Student: Which surface of the target does this nanobody cover?

Tutor: The target is an FMN-dependent NADH:quinone oxidoreductase from Cyanophyceae. The nanobody covers one face of a helix near the N-terminus, the loop and strand that follow, and part of the C-terminal helix. All structures and binding changes here come from computation, and none has been checked by experiment.

Student: The target sequence is: MKILRIDSSVRYTHSVSRQLTDELLSRLTQQHPDAEIIVRDVAKGLPFVNEAMVAAYNTPDEDRTPEQKEILQPSNELVAELQAADLLVMGVPIYNFSVPAPLKAYIDLVARANLTFTYSSEGPKGLLKDRPTYIIITSGGTTVGSDIDYTSGYLKLVLGFLGIESIEIIAADSLSRTGSDKLERVREQLQALPTA

The starting nanobody is: EVQLVESGGGQVETGGSLRLSCQASGSRSDIFTQAWFRQRPGKEREFVATIILSTGLTTYGSSVKGRFTISRDNAKSTVYLQMNSLKPEDTAVYYCYALVRTSSSWGQGTQVTVSS

Here is the predicted structure of the unmutated complex.
């Protein structure tokens, strides 16, 4: 069993999303102690998609130059990690109502025609097999699911576009107002999750 | 790589106590969870206890809750399992386990035998 952990918080020592993600993985591995964990920490930085990369994406694989193959290598690595995962865990603090910029860069790099989605006569279709996906969303002021939450709906939309529909959102939101009481309820929710 | 070495196993009477130790070495800074599992004769490996390093939170298997305590000494990079009120059903090989950023690691195991 392979678990892909995606961390996106720019904080390391006081990150609620990283702490709750640690707790979730501890819960999941109680039943799967031999699980392989692949960590993608996007806060360490990813290239932004640029014009040369788009040109390489749009070139058929057999026609790509060696330079185009090299430009695509970071995207190919991320796609391979995502394709290989049996279970996905994402830690997502809300920054300015939305996903952190490094996570958006990740999404841009893994949305690949004919690797993670394809075109059909009926429009685009996701190529990733569906898998259990847990998204831990944290916020100080933004309530998850409210009209100003441009994070949870976006993640459901874009992951669904790629073929991932089995998504559970774990919301540790509005922590500036609710503090330790909310965190304790979230921790109880994590311990109650099915591990299979 | 993280290497885990268990110690403290042995034979003890029913109702007795033992303390297991697990010392971690190697790339220890990537560890975020340490735990104990056990394998009873003829059974699959089962969860015993875990400690999350960033928060200190602990969780126990239902068969050991209230009798066993997991703890950690950060200065020694050592995790302990204090086992009290031992029963013959606690007879098993006890394995130390560490969850790291890129993999899981297992110790070689230490035998605990609880006699009547």

Numbering runs sequentially along each chain, not by an antibody scheme. In the binder's CDR1, F32 rests on target D22 and L25, while T33 grazes target D22 and S26. Does binding rise after F32W/T33S?

Tutor: Yes, it is predicted to rise, and both substitutions are kept. W32 lies against target R5, L25, I37 and V39, while S33 only brushes target S26. Binder F37 gains contact with target Q30, and target S26 trades its contact with binder I52 for a hydrogen bond to binder T50. The larger ring probably helps by spanning a hydrophobic patch, though the two substitutions cannot be separated.

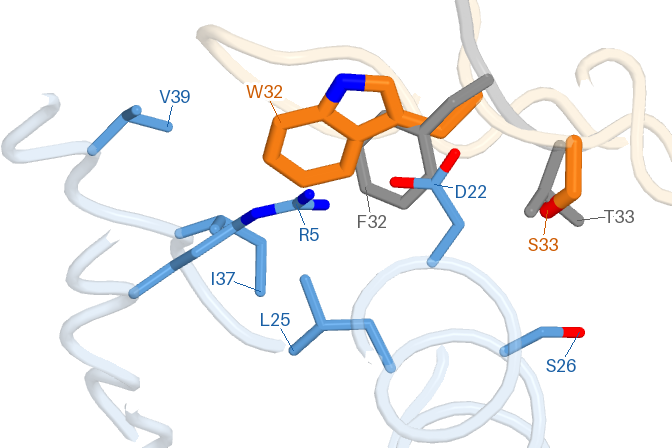
F32W/T33S is shown with old side chains gray, new ones orange, and target R5, D22, L25, S26, I37 and V39 blue. Each close-up shows one of several predicted models, with close polar atoms joined by dashes; the text goes by what most predictions agree on, which may be fewer bonds.

Student: Binder T55 touches target Q19, and binder S104 hydrogen-bonds to the backbone of target P33. Does T55S/S104R make a better or a worse binder?

Tutor: A worse one, by prediction, so it is dropped. S55 hydrogen-bonds to target E23, while R104 bonds to the backbone of target A35 and leans on I37. Losing the P33 bond or confining a long side chain may cost something, but this mutant alone cannot assign the blame.

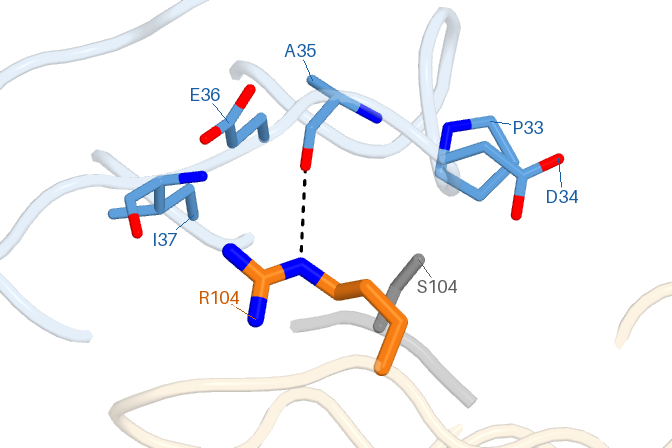
S104R is shown beside target residues P33 through I37.

Student: Y97, in the binder's CDR3, sits against target P33 and hydrogen-bonds to its backbone. What happens to binding with Y97L?

Tutor: Predicted binding decreases sharply, and no reliable bound arrangement emerges. Leucine lacks both the ring and the hydroxyl, which suggests that hydrophobicity alone cannot hold this loop.

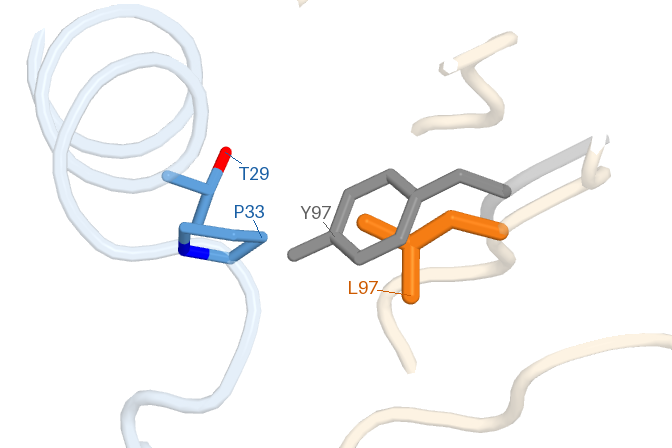
Y97L is shown with target T29 and P33.

Student: Binder S33 brushes target S26, and binder T102, in CDR3, grazes target I37. Does S33D/T102S help, hurt or make no difference?

Tutor: It hurts predicted binding. D33 hydrogen-bonds to target S26, and S102 has no lasting contact. Binder I52 regains contact with S26, but binder T50 loses its bond there. The pair may simply swap one hydrogen bond for another while paying to bury a charge.

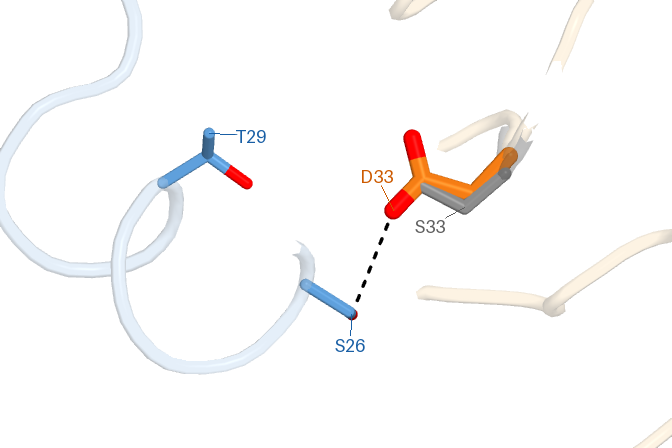
S33D is shown with target S26 and T29.

Student: T59, in the binder's CDR2, lightly touches target Q30 and Q191, while binder Y97 holds target P33. Is T59N/Y97V likely to make the binder stickier?

Tutor: No, it is predicted to be far less sticky, and its placement becomes uncertain. Given Y97L, losing the tyrosine is the likelier cause, although T59N may contribute.

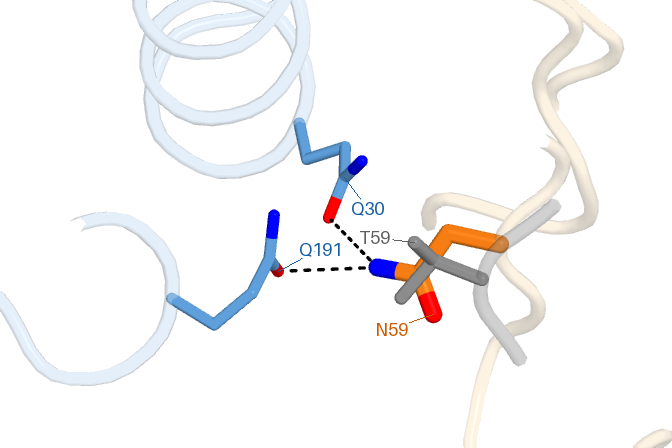
T59N is shown with target Q30 and Q191.

Student: True or false: Y97D, replacing that same ring and hydroxyl at target P33, would favor binding over the best design so far.

Tutor: False; it is expected to disfavor binding strongly, with no dependable complex to inspect. Aspartate is short and, when charged, cannot donate a hydrogen bond to a backbone carbonyl. Tyrosine seems to suit this site by combining reach, a flat surface and a donor.

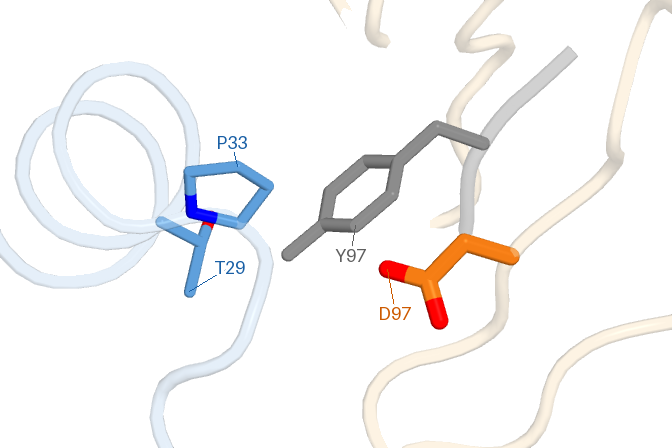
Y97D is shown with target T29 and P33.

Student: Binder I52, in CDR2, rests against target E23. Does binding rise after I52L?

Tutor: No, computed binding falls steeply, and the binder cannot be placed with confidence. The two residues are the same size, so shape is the likely issue: leucine branches farther from the backbone and may fit poorly against the helix.

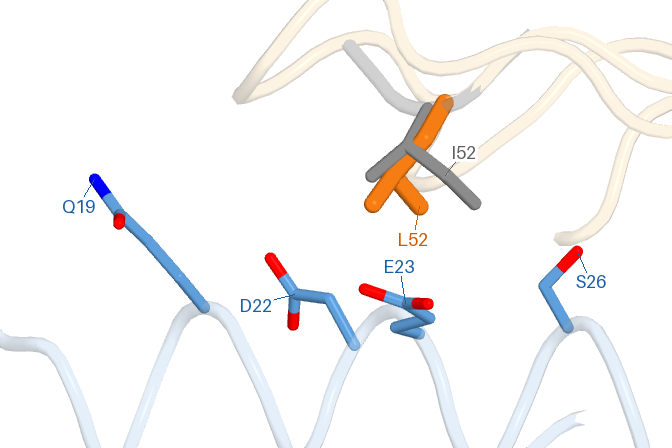
I52L is shown with target Q19, D22, E23 and S26.

Student: Binder T59 only skims target Q30 and Q191. Is the binder better or worse with T59V?

Tutor: Worse, according to the prediction. V59 skims the same residues, so the contacts do not explain it. A hydroxyl may suit these polar neighbors better than a methyl group does.

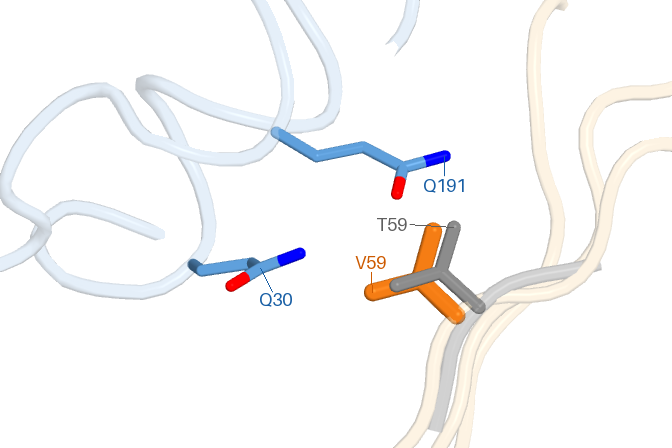
T59V is shown with target Q30 and Q191.

Student: Binder S54, in CDR2, hydrogen-bonds to target D22. What does S54H do to binding?

Tutor: Modelled binding decreases greatly, leaving no trustworthy picture of the contacts. A bulky ring probably cannot fit where the small hydroxyl meets the carboxylate.

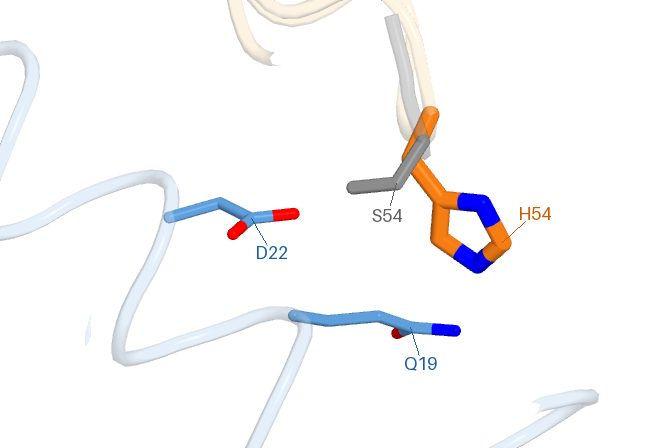
S54H is shown with target Q19 and D22.

Student: Binder T55, also in CDR2, lies against target Q19. Rate T55S alone: helpful, harmful or neutral?

Tutor: Helpful in the prediction, so it joins F32W/T33S in the best design so far. S55 exchanges the Q19 contact for a hydrogen bond to target E23, and binder T59 settles against target Q191. Removing the methyl may let the hydroxyl turn toward the acid. This also points to S104R as the liability in the earlier pair.

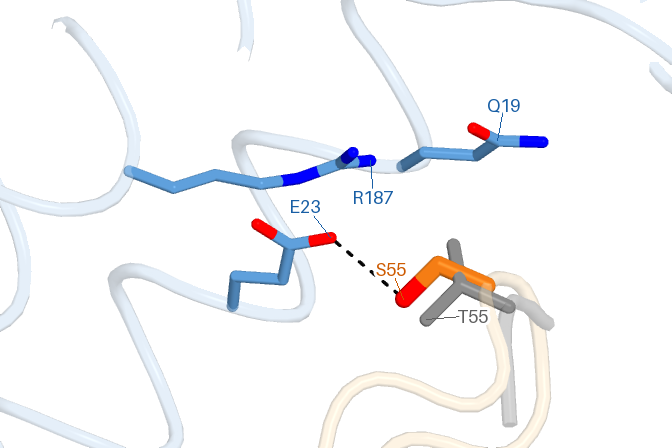
T55S is shown with target Q19, E23 and R187.

Student: Binder L57, in CDR2, contacts target E23 and R187. Is L57Y likely to make the binder stickier?

Tutor: Yes, it is predicted to be stickier, and the substitution is carried forward. Y57 keeps both partners. Nearby, binder I52 gains contact with target D22, binder S55 touches target Q19, and binder S54 forms a backbone hydrogen bond with Q19. The broad ring may cover the long charged side chains better and help seat the whole loop.

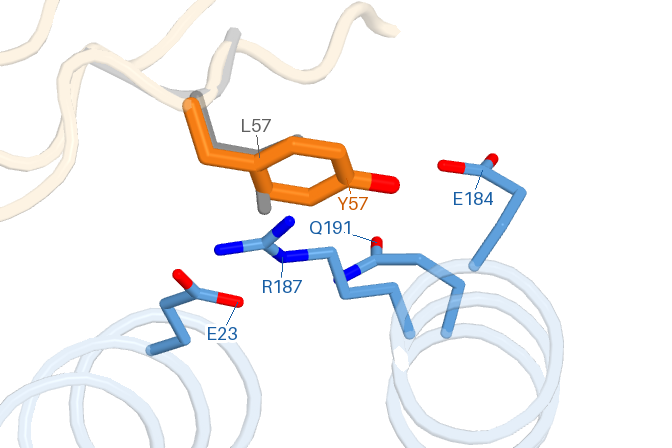
L57Y is shown with target E23, E184, R187 and Q191.

Student: True or false: Y57D, replacing the ring that now lies on target E23 and R187, would favor binding.

Tutor: False; it is computed to weaken binding greatly. D57 forms a salt bridge with target R187 but sits close to the negative E23. Repulsion and the lost ring surface probably outweigh the new attraction.

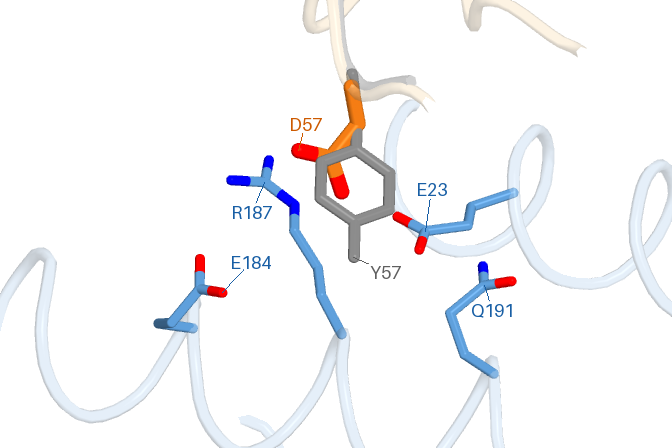
Y57D is shown with target E23, E184, R187 and Q191.

Student: Binder I52 now touches target D22 and E23. Does binding rise after I52V?

Tutor: Yes, predicted binding rises, making this the best design so far. V52 retains both contacts, and binder T59 gains a hydrogen bond to target Q30. Unlike leucine, valine keeps isoleucine's branching next to the backbone, and its smaller size may let CDR2 settle more closely.

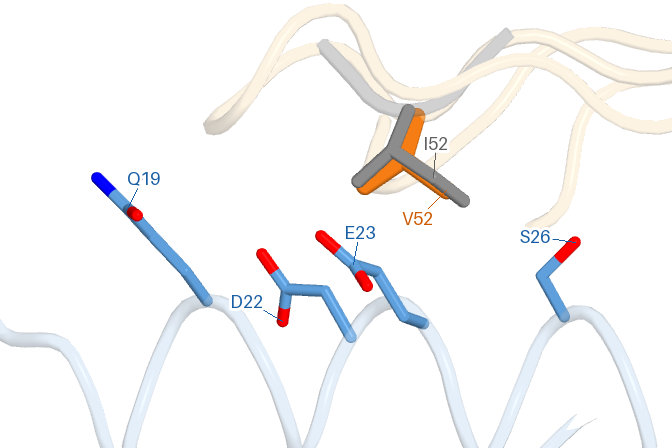
I52V is shown with target Q19, D22, E23 and S26.

Student: Binder L99, in CDR3, nestles among target L25, T29 and I37. Does L99K give a better or a worse binder?

Tutor: A far worse one, by prediction. K99 hydrogen-bonds to the backbone of target P33 and A35, but of its old partners keeps only I37. Binder W32 loses target R5 and V39, and binder F37 loses target Q30. A charge in this largely hydrophobic patch seems to unsettle the surrounding packing.

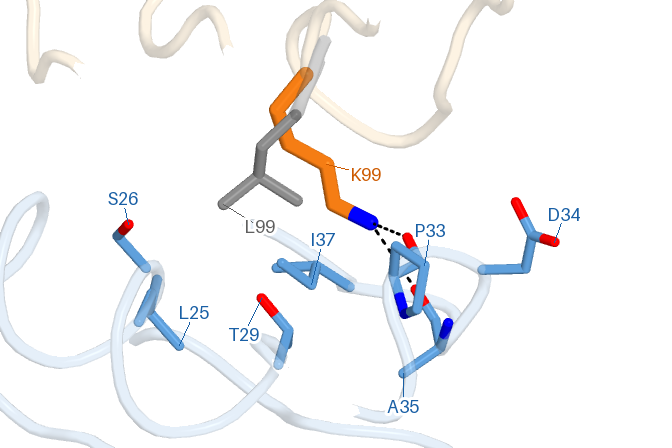
L99K is shown with target L25, T29, P33, A35 and I37.

Student: Binder Y57 still rests on target E23 and R187. What happens with Y57N?

Tutor: Binding is expected to decrease. N57 touches and hydrogen-bonds to target E23 but no longer reaches R187. Binder S55 loses target Q19, and binder T59 loses its bond to target Q30. The setback is milder than with aspartate, consistent with losing the ring without adding repulsion.

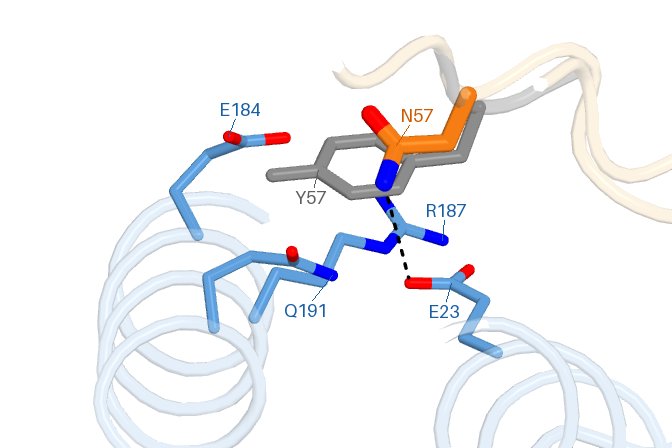
Y57N is shown with target E23, E184, R187 and Q191.

Student: Binder T58, in CDR2, has no stable target contact, and binder S104 bonds to the backbone of target P33. How does T58I/S104Q rate?

Tutor: About neutral in the prediction, so neither substitution is kept. I58 also finds no steady partner, Q104 bonds to the backbone of target A35 instead, and binder Y57 gains contact with target Q191. One backbone bond plausibly stands in for the other.

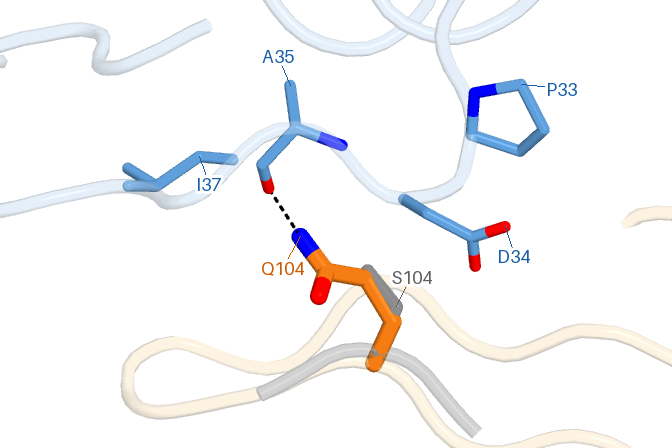
S104Q is shown with target P33, D34, A35 and I37.

Student: Binder V100, in CDR3, makes no persistent contact with the target. Is V100L likely to make the binder stickier?

Tutor: No, predicted binding is about unchanged, and valine stays. L100 does not engage the target either, so the extra carbon probably has nothing to contribute.

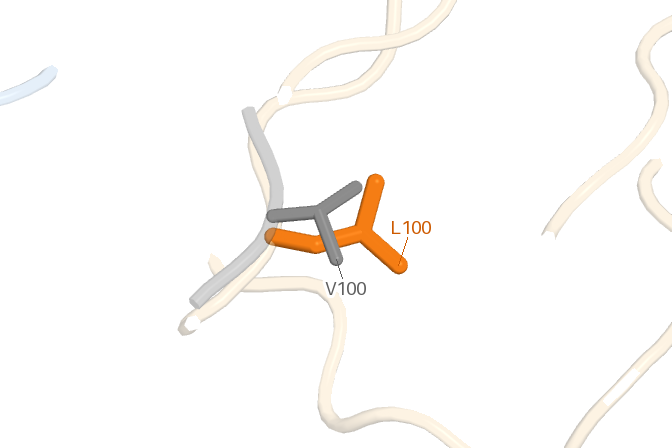
V100L is shown with no target residue close enough to be drawn.

Student: Which design comes out best overall?

Tutor: The one carrying F32W/T33S/I52V/T55S/L57Y. It is predicted to bind far better than the start, with a confidently modelled interface.

Its sequence is: EVQLVESGGGQVETGGSLRLSCQASGSRSDIWSQAWFRQRPGKEREFVATIVLSSGYTTYGSSVKGRFTISRDNAKSTVYLQMNSLKPEDTAVYYCYALVRTSSSWGQGTQVTVSS

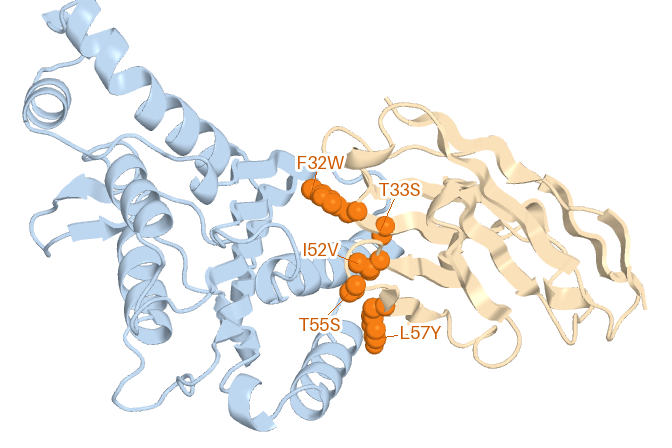
The whole final complex is shown with the target pale blue, the binder pale orange, and side chains that differ from the start as orange spheres.

Student: What does this target want from a binder?

Tutor: The predictions favor hydrophobic cover over target L25, I37 and V39, supplied by a large aromatic at binder position 32 and leucine at 99. At target P33, they favor tyrosine at binder position 97, supported by framework F37 and W106 and a hydrogen bond from S104.

Along the helix, they favor small residues in CDR2: a beta-branched valine at 52, serines at 54 and 55 to bond with target D22 and E23, and threonine at 59 beside target Q30. Binder position 57 does best with an aromatic ring across target E23 and R187.

They disfavor replacing binder Y97, placing leucine at 52 or histidine at 54, and introducing charges at the contact positions sampled. Every mutant that adds a charged residue has weaker predicted binding, even when it gains a hydrogen bond or salt bridge, so a new polar contact has to be weighed against the packing and bonds it displaces.